The target was a phage tail assembly protein from Desulfovibrionaceae.

Target sequence: MPQTKEIKSGIPQDDNVFTLSAPYTTPAGEELKEVRPKTRFTVRDMREVNRLTDRPEDYEIAGVAIMCGLPVEDLLDMDARDYMPLRDRFFDLVGAPKVVS

Starting binder sequence: SEEEEEALAEALEIVKPVIQFMLWLANYMVEQIKAAGSKKDKKKAVKAAKDYLENLFNDAVEELGEEEAEPLKQLEEQLEQAFDQLEIALNS

Predicted structure:
């Protein structure tokens, strides 16, 4: 397919930028259009997950939040169409195998 | 002594979150392996899980130092052995 996604001119391109499917107004009232996920998930980040929650069932969303540099509340209200690709990127970042069907 | 107990408690606070994260992620990896559609994909997923665990341990050693990361090394080895057994079962 021809490239049709406009890339911001005058700013170096960054493969880590994730553009939301539509602008999203966070619970704090800020407009979010794109996310810049981390390129590494470190031991310090793992400790931060534990500081955000003591419940393993919340480790996924806490990890995604840390990767994105967003509060968990921003992800809780995010459209699943945008959250799921970020979740997939998080598991890729930590090196977990993906389901292949 | 109280000083030694306090130092141990501080070290455990550093290592415990990493252990909990590794165990949580290992369970996720097992579920992904179970969900894969073919033996070939399952074997590929097992290899990826083992490679990830090795990388994770290396990162932990870099961050914590070899002495504090030693309990993680034991966990990493046990998890790799578990994935090896799973790979054997997949080949049977």
């Amino acid at each position: 397919m021809p490239q049709t996604k406009e890339i911001k001119s005058g700013i170096p391109q960054d493969d880590n930028v994730f553009t939301l499917s539509a602008p999203y107004t966070t619970p704090a009232g800020e407009e979010l259009k794109e996310v810049r996920p981390k390129t590494r998930f470190t031991v310090r980040d793992m400790r931060e997950v534990n500081r955000l929650t003591d419940r393993p069932e919340d480790y996924e969303i806490a990890g995604v939040a840390i990767m994105c540099g967003l509060p968990v509340e921003d992800l809780l209200d995010m459209d699943a169409r945008d959250y799921m690709p970020l979740r997939d990127r998080f598991f890729d970042l930590v090196g977990a195998p993906k389901v292949v069907s | 002594s109280e000083e030694e107990e306090e130092a141990l408690a501080e070290a455990l606070e550093i290592v415990k979150p990493v252990i909990q994260f590794m165990l949580w992620l290992a369970n996720y990896m097992v579920e992904q392996i179970k969900a894969a559609g073919s033996k070939k994909d399952k074997k590929k997923a097992v290899k990826a899980a083992k490679d990830y665990l090795e990388n994770l341990f290396n990162d932990a050693v870099e961050e914590l130092g070899e002495e504090e990361a030693e309990p993680l090394k034991q966990l990493e080895e046990q998890l790799e052995q578990a994935f090896d057994q799973l790979e054997i079962a997949l080949n049977s």

Every structure and every effect on binding described here was computed by a predictive model rather than measured.

## Round 1: P17A, N27G, K44L

The binder mutations P17A, N27G and K44L greatly improved the modelled interface, and this design became the reference, the best so far and the basis for further mutations. In helix 1, A17 lay against target R47 and N50, as proline had. Nearby, binder E13 gained contact with target R47 and a salt bridge to R51, while binder I14 reached target V43. Positions 27 and 44 had no lasting target contact before or after. Removing a proline may have let the helix settle better, although no mutation was tested alone.

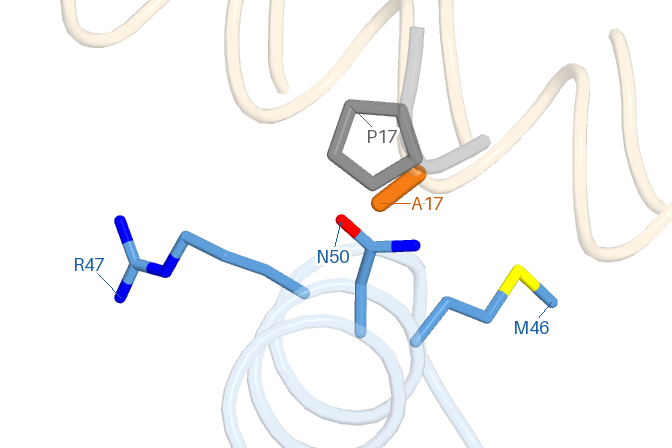
P17A beside target M46, R47 and N50, with the old side chain in gray, the new one in orange and target residues in blue. Each close-up shows one of several predicted models, with close polar atoms joined by dashes; the text follows the consensus of the predictions, so the two can differ.

## Round 2: D59V

With D59V, the design was predicted to bind more weakly, and the reference stood. The aspartate in helix 2 had formed a salt bridge with target R40, whereas valine only grazed target V43. The lost charge pair was the likely cost.

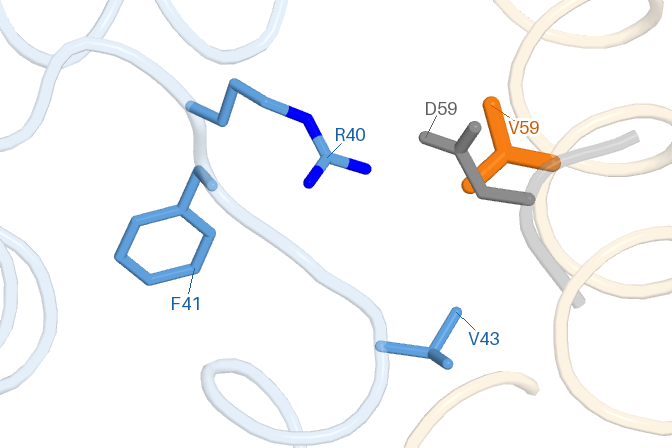
D59V with target R40, F41 and V43.

## Round 3: A45L

A45L made the design more likely to bind, by the model, and joined the reference. Alanine in helix 2 had scarcely reached target V99, but leucine rested against target P97 and K98. The longer nonpolar side chain probably helped by covering more of this loop, though contacts also shifted around binder F21 and W24.

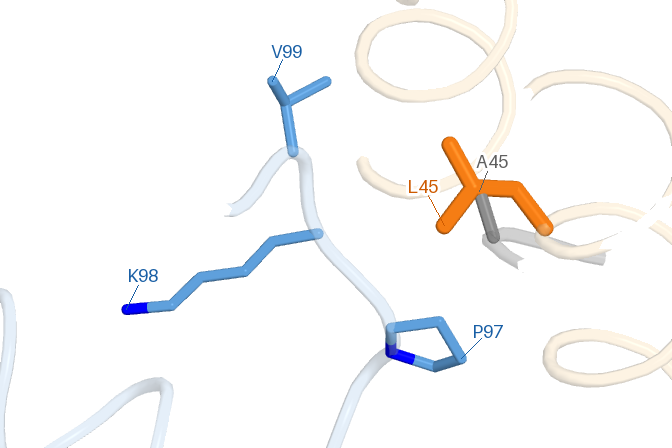
A45L beside target P97, K98 and V99.

## Round 4: F21E, L45V, A48K

The modelled interface deteriorated sharply under F21E, L45V and A48K, and all were discarded. Binder F21, in helix 1, had nestled among target F41, M46, V49 and Y59, while binder L45 and A48 had both met target P97. The mutant could not be placed reliably on the target. Putting charges into nonpolar contacts was a plausible cause, but the individual effects could not be separated.

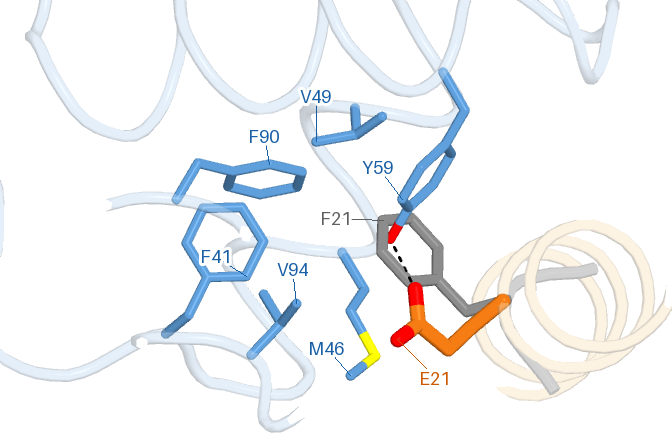
F21E with target F41, M46, V49, Y59, F90 and V94.

## Round 5: I14L, L23D

Pairing I14L with L23D in helix 1 gave much weaker predicted binding, so neither was kept. Leucine preserved the contacts with target V43 and R47, and position 23 stayed out of steady contact. Binder F21 traded target V49 and Y59 for F90. The local contacts offered little explanation, although aspartate's poor helix propensity may have contributed.

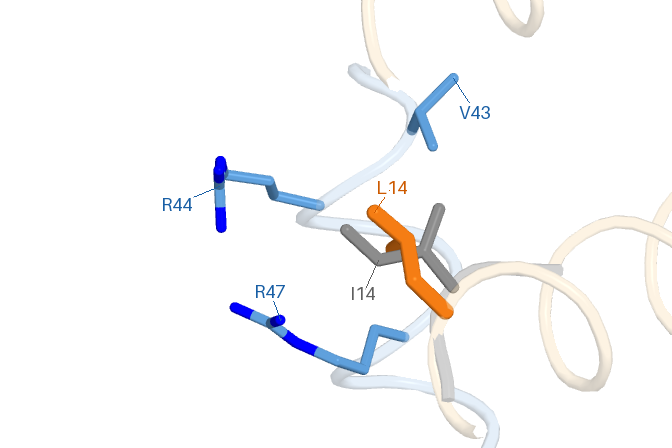
I14L beside target V43, R44 and R47.

## Round 6: E13R, A35S, A49G

By the model, a design carrying E13R, A35S and A49G was less likely to bind than the reference, which was retained. Arginine gave up the glutamate's salt bridge to target R51 and brought a positive charge close to target R47. Binder positions 35 and 49 lost their faint contacts with target V99 and P97, respectively. Either repulsion or a more flexible helix 2 could have been responsible.

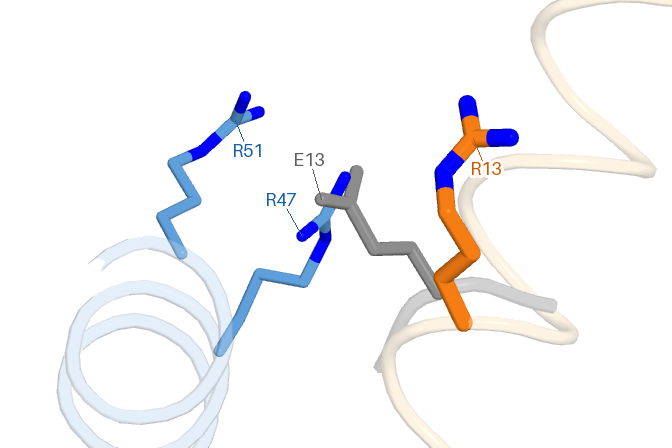
E13R with target R47 and R51.

## Round 7: I14E

I14E caused a large deterioration of the modelled interface and was dropped. Isoleucine had lain against target V43 and R47. Glutamate formed a salt bridge to R47 instead, and neighbouring binder E13 lost its hold on target R47 and R51. Even beside these arginines, a new charge pair apparently could not replace close nonpolar packing.

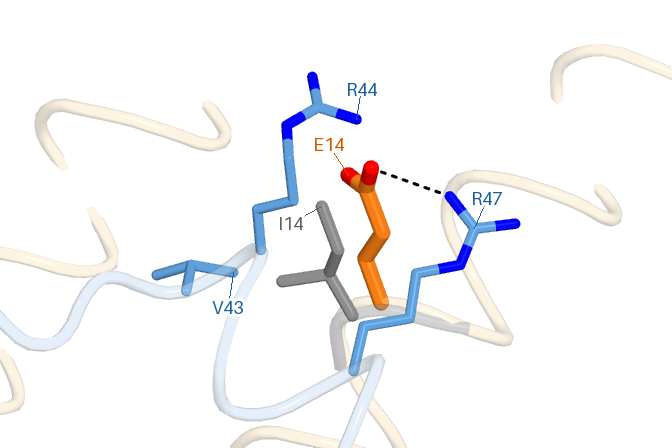
I14E beside target V43, R44 and R47.

## Round 8: E13Y, Y28L, A35Q

The combination of E13Y, Y28L and A35Q was predicted to bind far more weakly and went no further. Tyrosine at 13 still met target R47 but lacked the salt bridge to R51. Further along helix 1, Y28 had spanned target F91, A96 and K98, whereas leucine reached only F91. Position 35 remained marginal. Both the lost charge and the lost aromatic surface may have mattered.

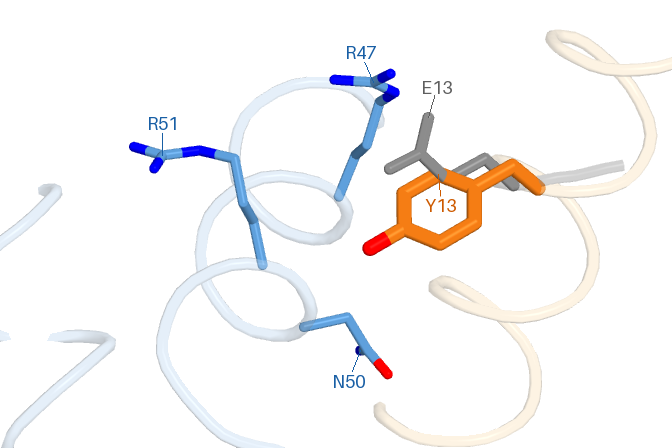
E13Y with target R47, N50 and R51.

## Round 9: E63Q

E63Q alone left the design much less likely to bind, by the model, so glutamate stayed. Glutamine at this helix 2 position kept the packing against target V43 and R44 but lost the salt bridge to R44. Because the two side chains are so similar in shape, the result pointed to the negative charge itself.

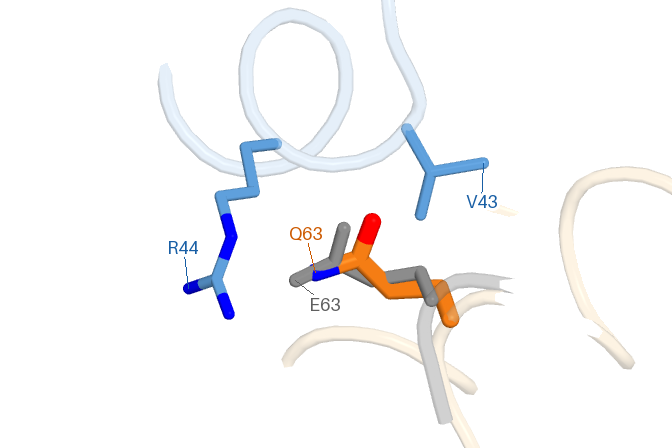
E63Q beside target V43 and R44.

## Round 10: M29L

Predicted binding weakened greatly with M29L, which was set aside. Leucine in helix 1 retained methionine's contact with target P97 and added A96, yet binder Y28, Q32 and L45 all lost target K98. The branched side chain may have shifted the target loop at its neighbours' expense.

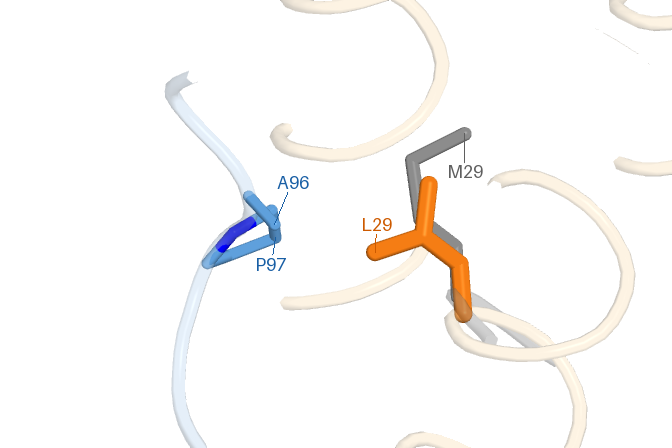
M29L with target A96 and P97.

## Round 11: I14L

On its own, I14L made the modelled interface deteriorate, and isoleucine was kept. Leucine still touched target V43 and R47 and even added R44, while binder F21 lost target Y59. The site seemed sensitive to side-chain shape as well as hydrophobicity. The larger setback in round 5 suggested that L23D had carried a further cost.

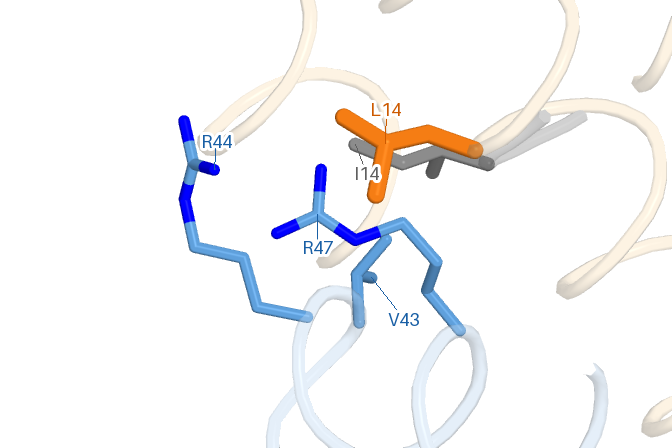
I14L with target V43, R44 and R47.

## Round 12: M29E, A48V, A60Q

M29E, A48V and A60Q together made binding far less likely, by the model, and none was adopted. Binder M29 and A48 had both contacted target P97, and binder A60 had brushed target V43. No dependable bound arrangement emerged for the mutant, so charge or crowding near the target loop remained only possible explanations.

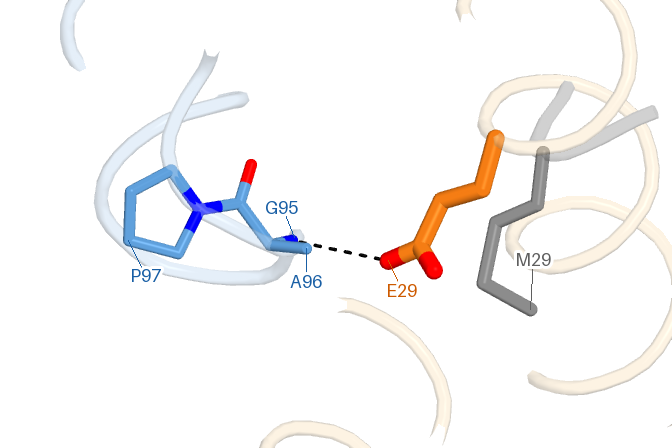
M29E beside target G95, A96 and P97.

## Round 13: E13S, L56A, D59L

With E13S, L56A and D59L, the modelled interface deteriorated severely, leaving the reference unchanged. Serine lost the salt bridge to target R51 and hardly reached R47. In helix 2, alanine gave up L56's contact with target M46, while L59 only skimmed target F41, V43 and M46. Binder D59 had itself only grazed target V43 in this reference, so the shortened side chains seemed the likelier causes.

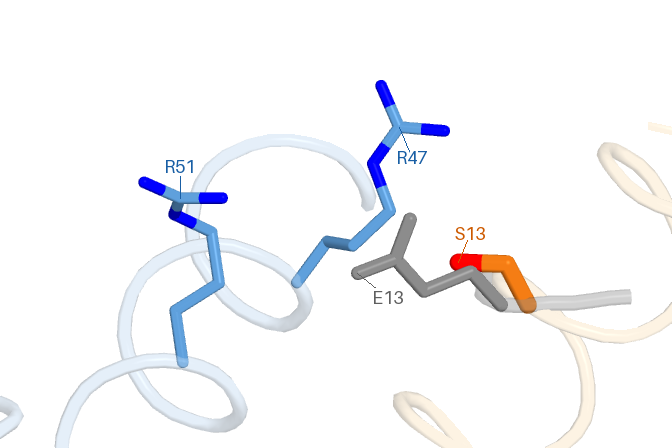
E13S with target R47 and R51.

## Round 14: A35V, A60M, E63D

The design bearing A35V, A60M and E63D was predicted to bind much more weakly and was abandoned. Methionine made fuller contact with target V43 than alanine had, and binder V35 had no stable partner. Aspartate at 63 kept the charge but lost both packing and salt bridge with target R44. It may have been too short, or displaced by the nearby methionine.

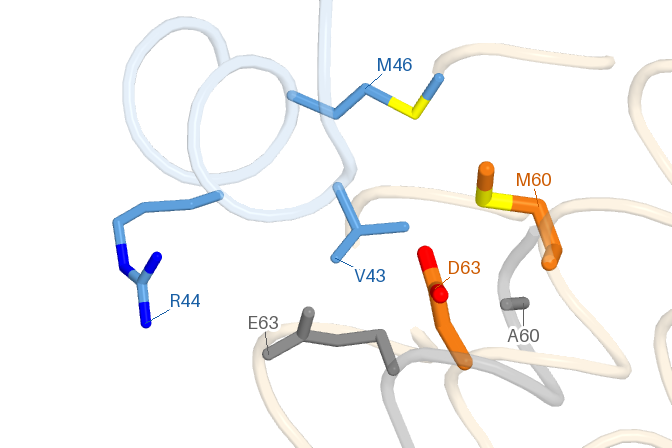
E63D and A60M beside target V43, R44 and M46.

## Round 15: M29Q, Q32I, D59T

Binding became far less likely, by the model, with M29Q, Q32I and D59T, and the set was rejected. Glutamine at 29 maintained the contact with target P97. Binder Q32 had leaned on target K98 and hydrogen-bonded to the backbone of V99, but isoleucine, with no polar group to offer, merely brushed P97. Threonine at 59 made no persistent contact. The missing hydrogen bond was one plausible contributor.

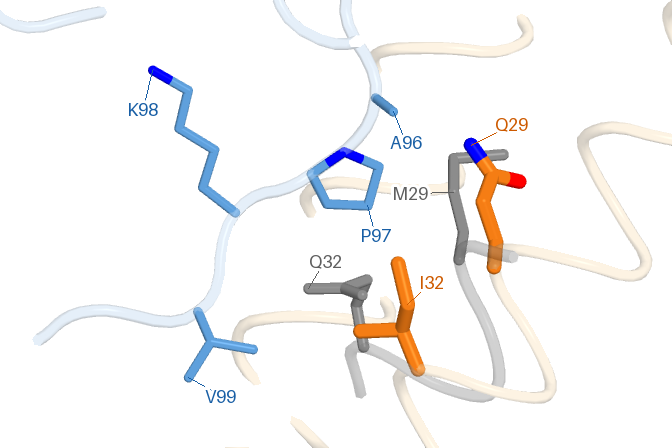
Q32I and M29Q with target A96, P97, K98 and V99.

## Round 16: E10S, L56R

A steep deterioration of the modelled interface followed E10S and L56R, and neither was carried forward. Binder E10, in helix 1, had formed a salt bridge with target R47, and binder L56 had covered target M46. Neither replacement engaged the target steadily, so the decline could have reflected either loss or both.

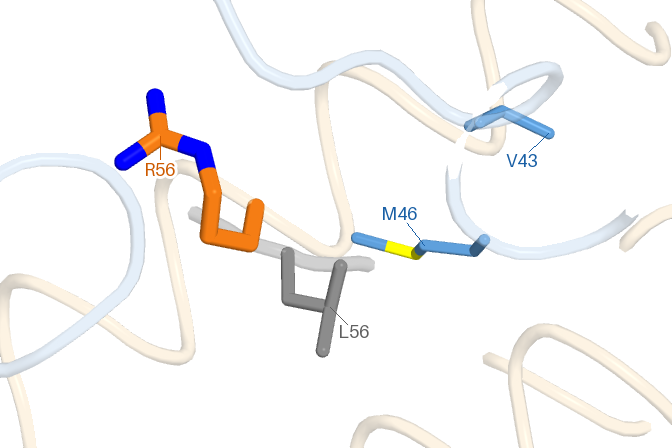
L56R beside target V43 and M46.

## Round 17: E13R

Tested singly, E13R was predicted to weaken binding and was not retained. Arginine stayed against target R47 but could not form the salt bridge to R51. Reversing the charge was thus unfavourable without the other mutations of round 6, probably because this target patch was already positive.

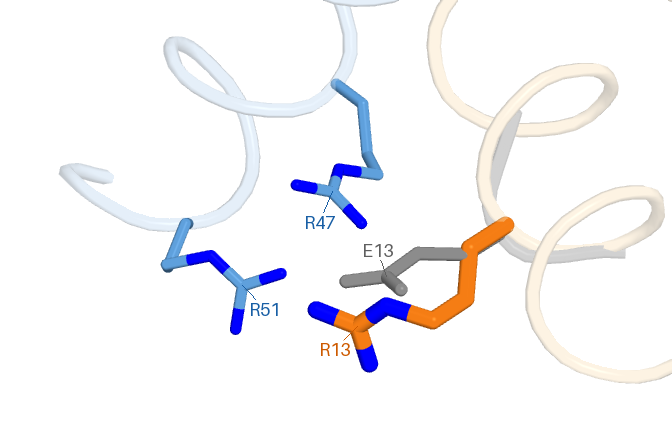
E13R beside target R47 and R51.

## Round 18: E13N, M29Q

With E13N and M29Q, the design was predicted to bind more tightly and became the reference. Asparagine kept contact with target R47 but lost the salt bridge to R51, an arginine that paired with binder E10 in this design. Glutamine exchanged methionine's packing against target P97 for a hydrogen bond to the backbone of target G95. Binder V18 gained target M46, and binder F21 moved from target V49 and Y59 to F90 and V94. The hydrogen bond may have helped, but Q29 had not formed it in round 15, and neither mutation was isolated.

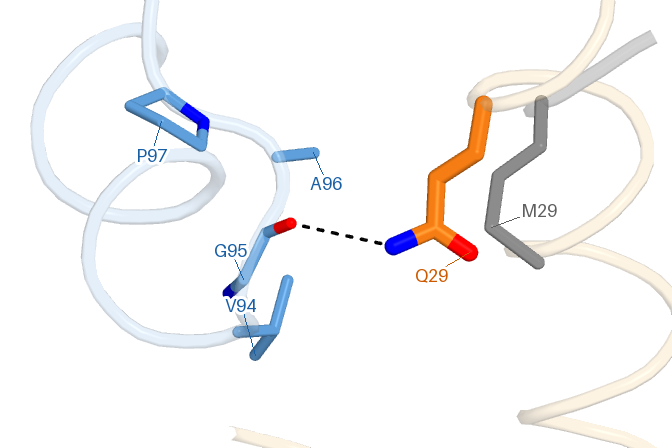
M29Q with target V94, G95, A96 and P97.

## The final design

The round 18 design was the best overall, with a modelled interface that was confidently placed and greatly improved over the start. It carried E13N, P17A, N27G, M29Q, K44L and A45L.

Final binder sequence: SEEEEEALAEALNIVKAVIQFMLWLAGYQVEQIKAAGSKKDKKLLVKAAKDYLENLFNDAVEELGEEEAEPLKQLEEQLEQAFDQLEIALNS

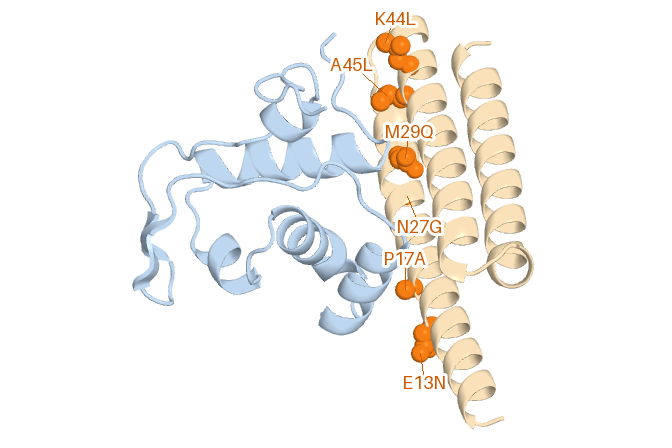
The whole final complex, with the target in pale blue, the binder in pale orange and side chains that differ from the start as orange spheres.

## What the predictions favoured

The predictions favoured a nonpolar centre. Binder F21, W24, L25, Y28, Y52 and L56 covered a target surface that included F41, M46, Y59, F90, F91 and V94. Every design that replaced F21, Y28 or L56 fared much worse, though always with other mutations present. At binder position 14, isoleucine suited target V43 and R47 better than leucine and far better than glutamate.

Around that centre, acidic side chains met the target's arginines: binder E63 with target R44, binder D59 with target R40, and binder E10 with target R47 and R51. Single mutations supported the charges at 63 and 59, while position 13 could accommodate a neutral asparagine. Along the target loop from G95 to V99, the model preferred leucine to alanine at binder position 45, and the best design used glutamines at 29 and 32 to hydrogen-bond to the backbone.

The changes to avoid, by these predictions, were charges at binder positions 14, 21 and 56, arginine at 13, leucine at 29, and a neutral or shortened side chain at 63. Of these, the cautions about 21, 56 and the shorter acid at 63 rested only on combined mutations.